# Designing a minibinder for a DUF2299 protein

The target is an archaeal DUF2299 domain-containing protein.

Target sequence: MTFCADFYEAVDELSEYVKKRYGLDVKEISRINCNEKTESELRGVIVRGKKPVIFVRAVCDGETCRIGFKFKTSAKKKHEIEELYKEEFGTTLPEFLGYKLFGDLDPVREVAPLCVVEEDLKEVERCFNKLLKILERSKVLVPPKKKVRRLEKALID

Starting binder: MSELEREIREEFKDELRELVKRMAKEEPRSAKIELKIGSYKVELRLREFSDGTIIFYFVLKDEDGNVDVTKFEISEEEFEELLSQ

The two are predicted to dock like this:
């Protein structure tokens, strides 16, 4: 029971973060069916205006969560993402898990970086943060470039 | 504000006030209370997010393990009002 609420909190944090940092919204396509004895699922999409940019899916089975971001990419960008994934996670991107998570993953035109983590709020939030880091480093997500960004960098340093 | 949100606010006003008082301490920026109402387990949560938004979560778990979450934003005005009581 506690984890279903934890998961809602993690999704709300993701939504607030992507809105604040990238000006994007997270929309749910289907609601999490939270049952602590079976399986819980989220399907969502990060949009720019009305345009889908990234499809989000999380499936939690009471012990672990499989969480992924699926998006369209080029072969060059896919290779870059796979290298960044190795750097961030220390392992090769598990392609078969991506197919299981999304079902309709196009192996040529799409990529789905993903985590398999324990069913725990901190682990889910860490997963989201690591995946977002890869997307930012690969420029799939780009923060604002104007004076506000310059000011934020000055304050952080 | 939906009728359900209004009913939850009224029914659990004392718990919400307690959550606000706990969250108003510098860290952590969240608080929760667990209750049992009949055969249901109820969890009330309050959390402040990085943009300053405050969300209240009403978590209802039945005996079969089904979990239903109702959530709504707590305005700055409502937060300060509850904190002052």
């Amino acid at each position: 029971m506690t984890f279903c609420a934890d998961f809602y909190e993690a999704v709300d944090e993701l939504s607030e973060y992507v809105k604040k940092r990238y000006g994007l919204d997270v929309k749910e396509i289907s609601r999490i069916n939270c049952n602590e004895k079976t399986e819980s699922e989220l399907r969502g999409v990060i949009v720019r205006g009305k345009k889908p940019v990234i499809f989000v899916r999380a499936v939690c089975d009471g012990e672990t969560c499989r969480i992924g971001f699926k998006f369209k990419t080029s072969a060059k960008k896919k290779h870059e993402i796979e290298e960044l994934y190795k750097e961030e996670f220390g392992t090769t991107l598990p392609e078969f898990l991506g197919y299981k998570l999304f079902g309709d993953l196009d192996p040529v035109r799409e990529v789905a970086p993903l985590c398999v983590v324990e069913e725990d709020l901190k682990e889910v939030e860490r997963c989201f943060n690591k995946l977002l880091k890869i997307l930012e480093r690969s420029k799939v997500l780009v923060p604002p470039k104007k004076k506000v960004r310059r000011l934020e960098k000055a304050l952080i340093d | 504000m939906s009728e359900l949100e209004r009913e939850i606010r009224e029914e659990f006003k004392d718990e919400l006030r307690e959550l606000v008082k706990r969250m108003a301490k510098e860290e952590p920026r969240s608080a929760k209370i667990e209750l049992k109402i009949g055969s249901y387990k109820v969890e009330l949560r309050l959390r402040e997010f990085s943009d300053g938004t405050i969300i209240f979560y009403f978590v209802l778990k039945d005996e079969d393990g089904n979990v239903d979450v109702t959530k709504f934003e707590i305005s700055e005005e409502e937060f300060e009002e509850l904190l002052s009581q």

All structures and binding effects described here are computed, and none is measured.

## The central sheet and its neighbouring loops

What is the predicted effect of the binder replacements Glu34Arg and Phe49His on complex formation?

Result: Complex formation is predicted to be favoured, so this mutant becomes the reference, the design on which later mutants build. Phe49 lay against target Asp12 and Glu13. His49 also reaches Glu9 and hydrogen-bonds to Glu13, as binder Ser50 now does. Position 34 only grazes the target. A polar ring plausibly suits this acidic helix, but the pair shares the credit.

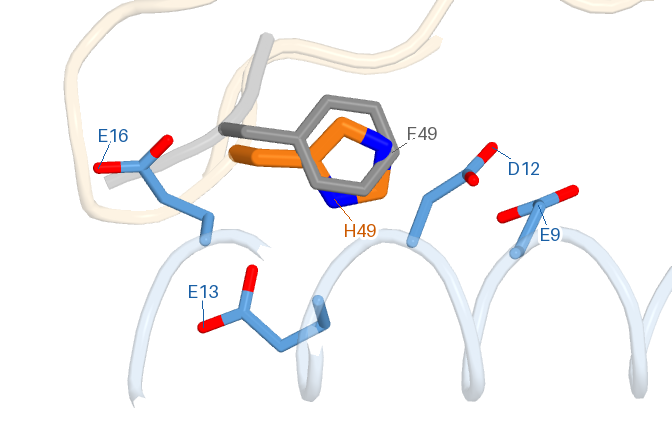
Phe49His beside target Glu9, Asp12, Glu13 and Glu16, with the old side chain gray, the new one orange and target residues blue. These views use one predicted model apiece and draw its polar contacts as dashes; some don't hold up in repeat predictions, and the text doesn't count them.

Could Gly65Trp give the binder a tighter hold on the target?

Result: No, a far looser hold is predicted, with no reliable docking. Gly65, in the fourth strand, pairs its backbone with that of target Glu36. That close approach may leave no room for a side chain.

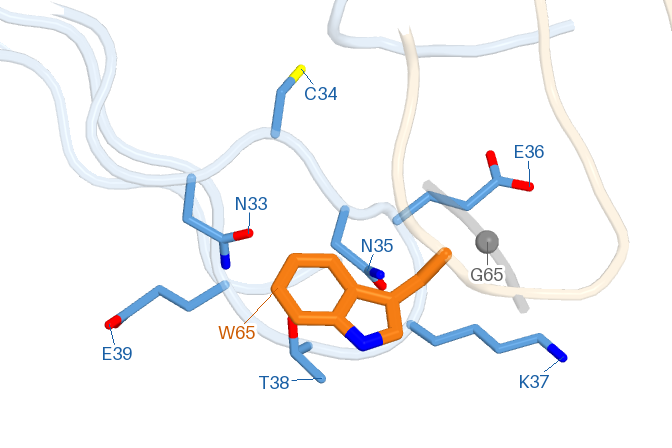
Gly65Trp overlaid on the reference pose, near target Asn35, Glu36 and Lys37.

Suppose Gly65Ala were introduced. What would happen to binding?

Result: It would probably weaken sharply, and no convincing complex emerges. Even a methyl group is costly, suggesting that pairing with target Glu36 needs glycine's small size or backbone freedom.

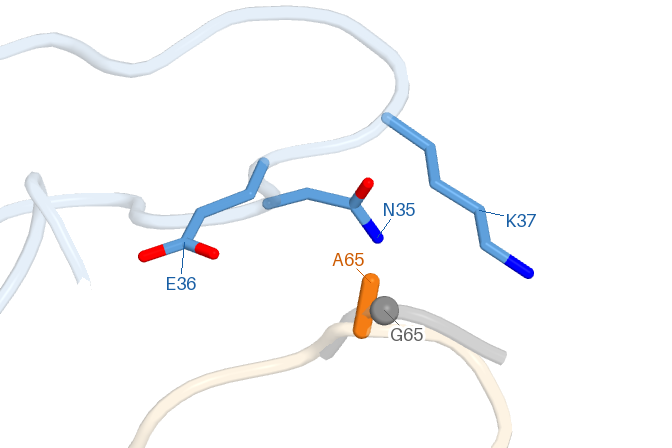
Gly65Ala near target Asn35, Glu36 and Lys37.

Is Ser50Asn likely to make the binder stickier?

Result: No, likely much less sticky, with its placement uncertain. Ser50 sits in a loop and hydrogen-bonds to target Glu13 through both backbone and side chain. The longer asparagine may not fit that geometry.

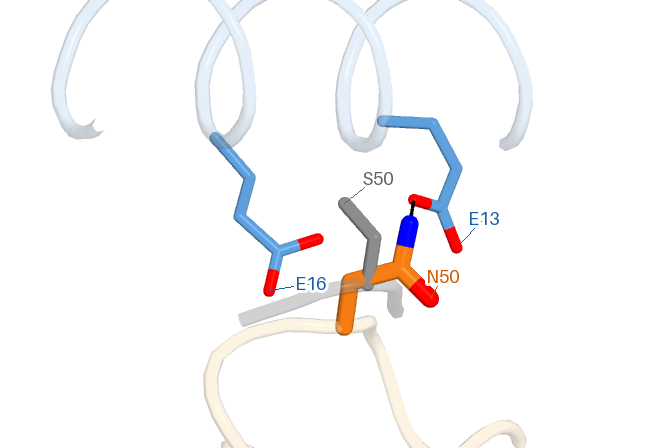
Ser50Asn near target Glu13 and Glu16.

How is Tyr57Phe predicted to affect complex formation?

Result: Complex formation is predicted to be strongly disfavoured, with no dependable pose. Tyr57, in the third strand, rests on target Tyr8, Glu9 and Asp12 and hydrogen-bonds to Asp12. Phenylalanine lacks only the hydroxyl, so that bond appears important.

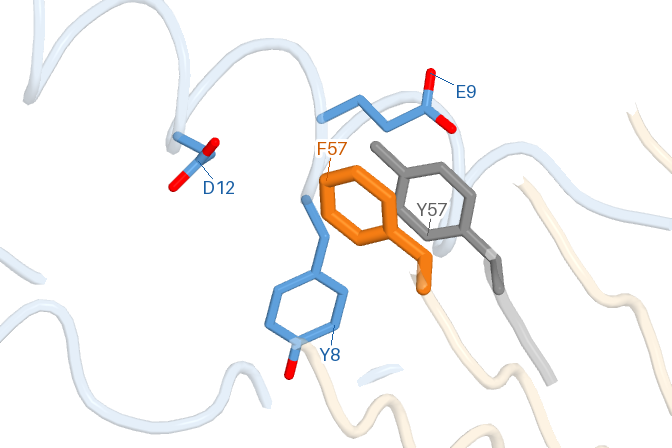
Tyr57Phe near target Tyr8, Glu9 and Asp12.

Could Arg34Glu with Val67Ile tighten the hold?

Result: No, the modelled hold is far looser and the docking unresolved. Arg34 only brushes target Met1, whereas Val67 nestles against Thr2, Cys4 and Cys34 and pairs with the Cys34 backbone. Isoleucine may crowd that spot, but its effect cannot be separated from the charge reversal.

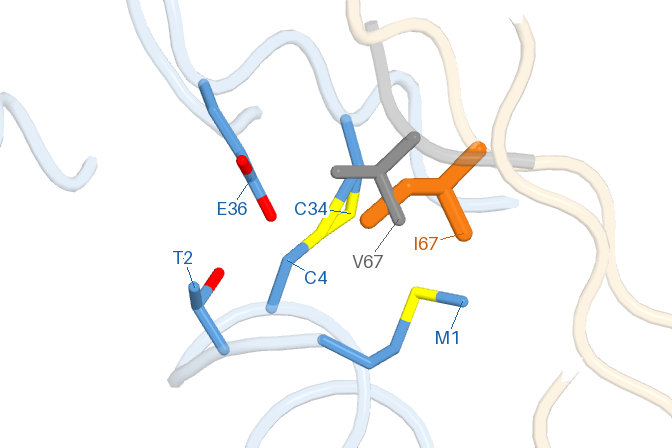
Val67Ile near target Met1, Thr2, Cys4, Cys34 and Glu36.

Suppose the binder carried Asp51Ser. How would binding change?

Result: It would likely improve, and this mutant becomes the reference. Asp51 held a negative charge beside target Glu16. Serine keeps the contact and hydrogen-bonds to Glu16, as binder Thr53 now does too. Trading repulsion for hydrogen bonds probably explains the gain.

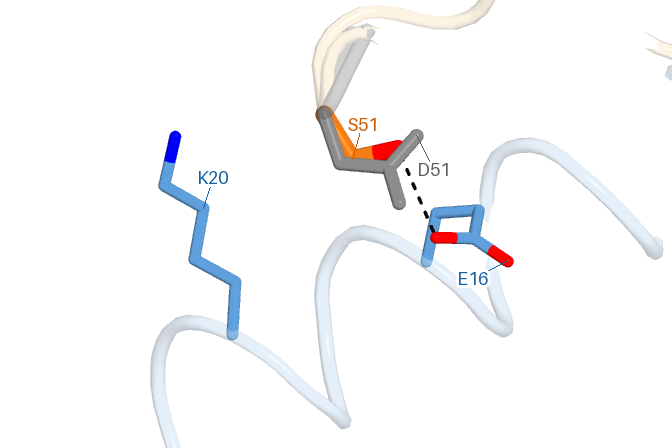
Asp51Ser near target Glu16 and Lys20.

## The strands facing the acidic helix

Is Arg45Phe likely to make the binder stickier?

Result: No, likely far less sticky. Arg45, in the second strand, lies on target Ala5 and forms salt bridges with Asp6 and Glu9. Phenylalanine touches Ala5 and Glu9 but offers no charge, and packing seems a poor substitute.

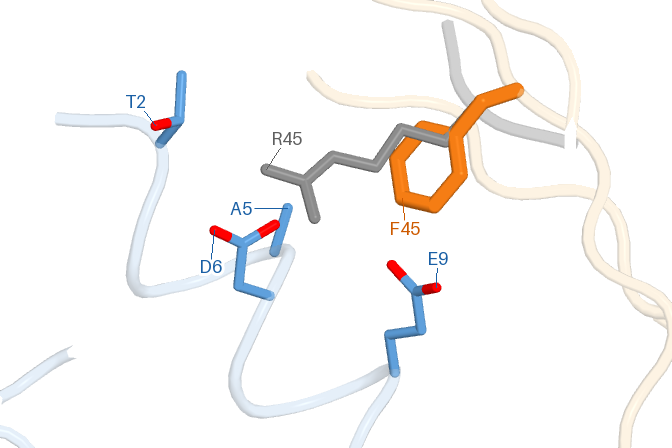
Arg45Phe near target Thr2, Ala5, Asp6 and Glu9.

What are Arg47Glu and Tyr57Ile together predicted to do to complex formation?

Result: It is predicted to be heavily disfavoured, with no credible pose. Arg47 forms salt bridges with target Glu9, Glu13 and Glu125, which glutamate would be expected to repel. Isoleucine also removes the Tyr57 hydroxyl that bonds to Asp12. Either change could be enough.

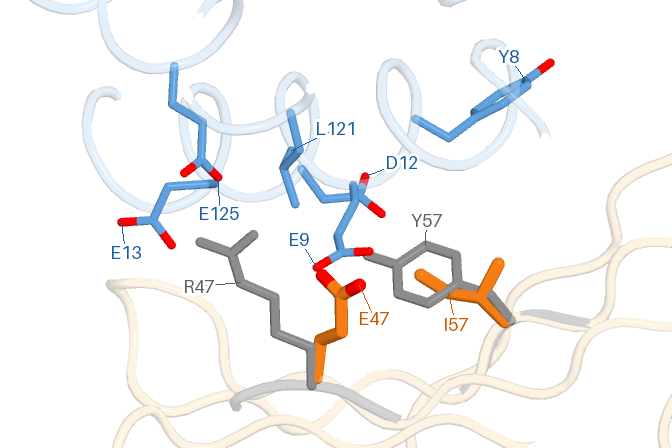
Arg47Glu and Tyr57Ile overlaid on the reference pose, near target Glu9, Asp12, Glu13 and Glu125.

Could His49Phe with Ser51Asp give a tighter hold?

Result: No, a much looser hold is expected. Both restore starting residues. Position 49 loses its hydrogen bond to target Glu13 and its contacts with Glu9 and Glu16, while Asp51 again puts like charges together at Glu16. Binder Ser50 also loses its backbone bond to Glu13. Both replacements may contribute.

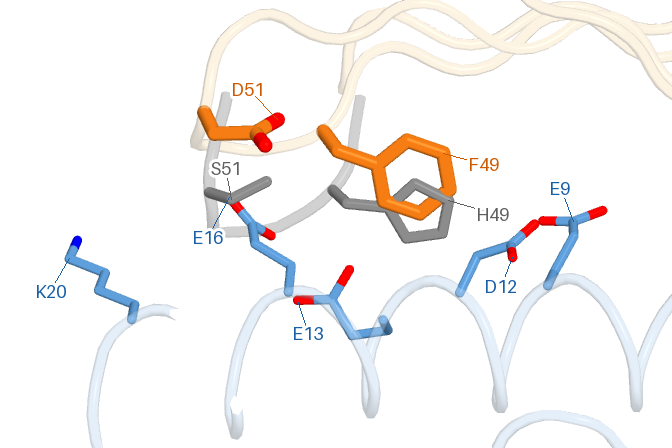
His49Phe and Ser51Asp near target Glu9, Asp12, Glu13, Glu16 and Lys20.

Suppose Val59Trp were introduced. What would happen to binding?

Result: It would probably weaken. Val59, in the third strand, touches target Ala5. Tryptophan adds Met1, Tyr8 and a hydrogen bond to Glu9, but binder His49 loses its bond to Glu13 and Ser51 its packing against Glu16. The large ring may shift the sheet, costing more than it adds.

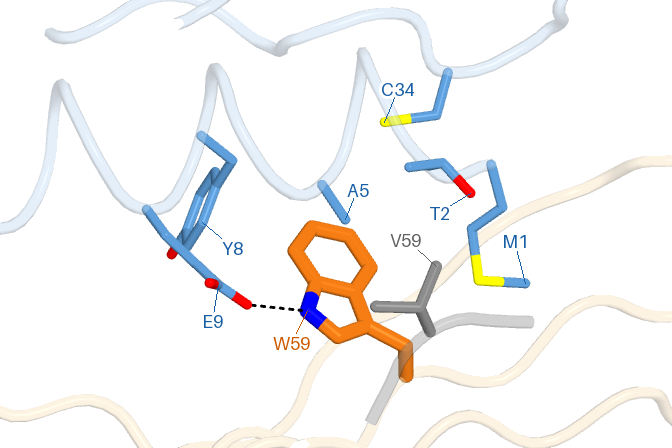
Val59Trp near target Met1, Ala5, Tyr8 and Glu9.

Are Glu43Ala and Lys71Ile together likely to make the binder stickier?

Result: No, likely far less sticky, and the model finds no trustworthy arrangement. Glu43 touches target Met1, and Lys71 forms a salt bridge with Asp12. Losing that bridge is a plausible cause, though the replacements are not separated.

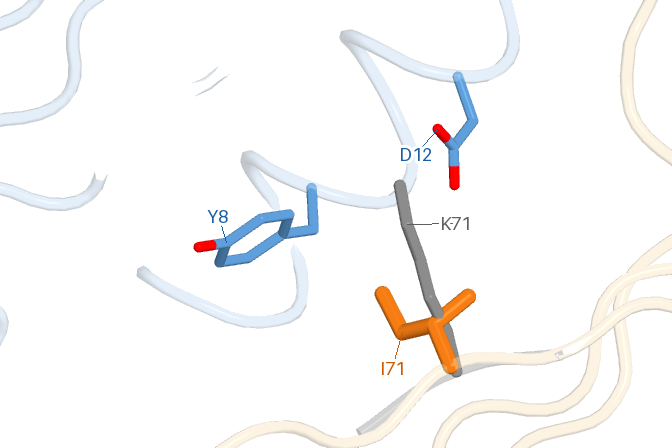
Lys71Ile overlaid on the reference pose, near target Tyr8 and Asp12.

## The rim of the interface

What is the predicted effect of Glu63Phe on complex formation?

Result: Complex formation is predicted to be favoured, making this the new reference. Glu63, in a loop, makes a backbone hydrogen bond to target Lys37, while phenylalanine has no lasting target contact. Binder Lys71 also comes near the like-charged target Arg31. These contacts do not explain the gain.

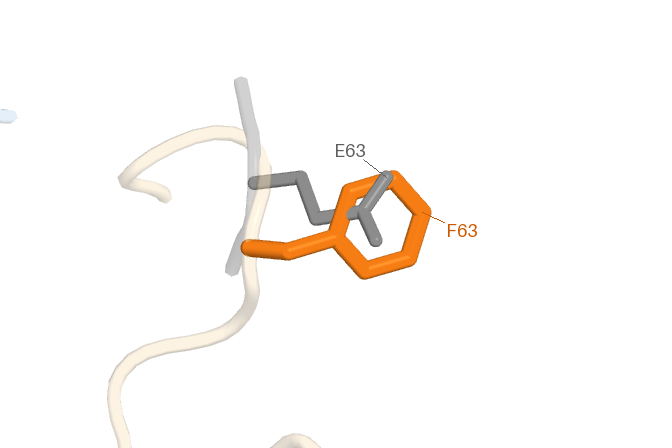
Glu63Phe, with no target residue close enough to be drawn.

Could Glu43Asn tighten the hold?

Result: No, the computed hold is far looser. Glu43 only skims target Met1, and asparagine makes no stable contact. Elsewhere, binder Arg47 loses its salt bridge to Glu13, Arg45 its packing on Ala5 and Lys61 its packing on Glu36. Glu43 may help position these basic side chains.

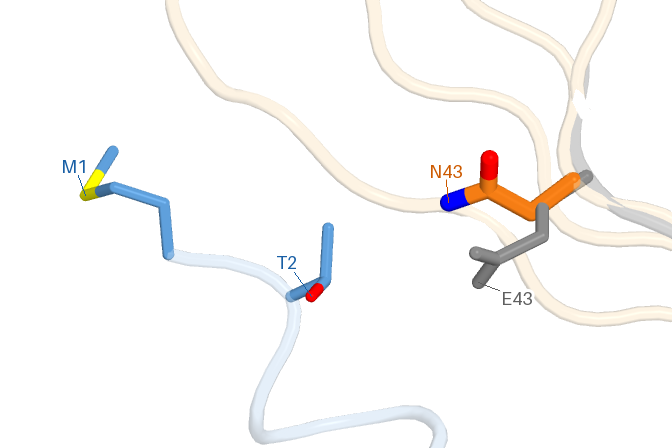
Glu43Asn near target Met1 and Thr2.

## Around target Glu13

Suppose His49Phe and Phe79Tyr were combined. How would binding respond?

Result: It would probably weaken greatly, with no well-defined complex. Phenylalanine cannot make the hydrogen bond from His49 to target Glu13. Phe79, in the binder's second helix, has no regular target contact, so any effect there is presumably indirect.

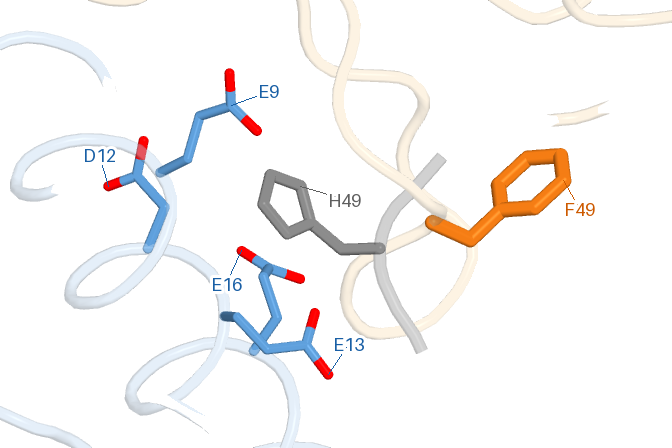
His49Phe overlaid on the reference pose, near target Glu9, Asp12, Glu13 and Glu16.

Are Ser50Glu and Ile55Phe together likely to make the binder stickier?

Result: No, likely much less sticky. Glu50 keeps a backbone bond to target Glu13 but swaps serine's side-chain bond for a like charge, and the backbone bond to Lys20 disappears. Phe55 extends isoleucine's contact with Asp12 to Glu16. Repulsion is a reasonable suspect, though the bulkier ring may also matter.

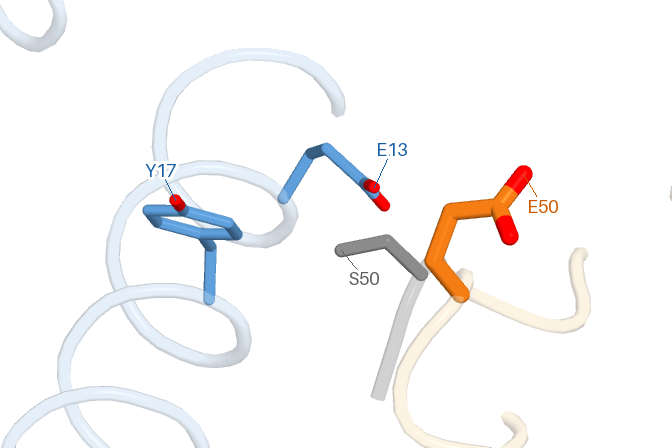
Ser50Glu near target Glu13 and Tyr17.

How is His49Phe alone predicted to affect complex formation?

Result: Complex formation is predicted to be strongly disfavoured. Phenylalanine still contacts target Glu9, Asp12, Glu13 and Glu16, but the hydrogen bond to Glu13 is gone, and binder Tyr57 no longer rests on Asp12. This isolates position 49 and suggests that histidine's polarity matters beyond its packing.

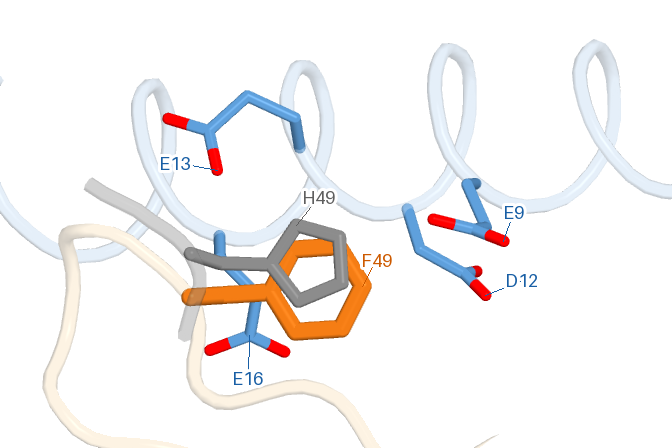
His49Phe near target Glu9, Asp12, Glu13 and Glu16.

## What this target wants from a binder

The best design carries Glu34Arg, Phe49His, Asp51Ser and Glu63Phe. It is predicted to bind far better than the starting binder, with a confidently modelled interface.

Final binder: MSELEREIREEFKDELRELVKRMAKEEPRSAKIRLKIGSYKVELRLREHSSGTIIFYFVLKDFDGNVDVTKFEISEEEFEELLSQ

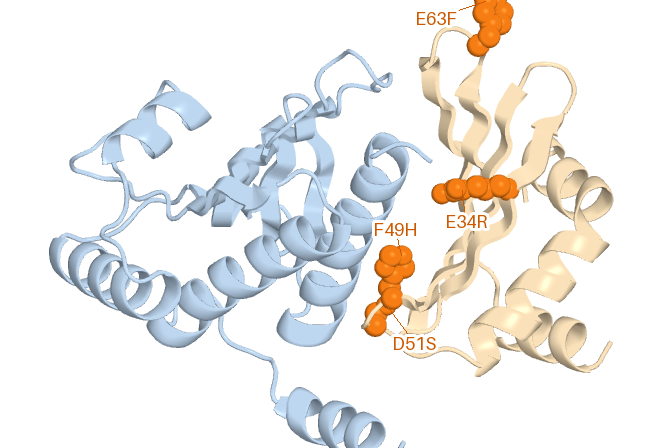
The final complex, with the target pale blue, the binder pale orange and side chains that differ from the start as orange spheres.

The predictions favour a sheet that meets the target's acidic helix with positive charges and hydrogen-bond donors. Binder Arg45 pairs with target Asp6 and Glu9, Arg47 with Glu9, Glu13 and Glu125, and Lys71 with Asp12, although the last two are changed only alongside other replacements. Binder His49 and Ser50 bond to target Glu13, Ser51 and Thr53 to Glu16, and Tyr57 to Asp12.

Toward the target's N-terminus and its loop around Glu36, the predictions favour compact binder residues: valine at 59, glycine at 65 and, less certainly, valine at 67. Glu43 is worth keeping despite its slight contact, and Phe63 helps for reasons the contacts leave open.

The predictions argue against acidic side chains facing target Glu13 or Glu16, phenylalanine at binder positions 45, 49 or 57, and extra bulk at 50, 59 or 65.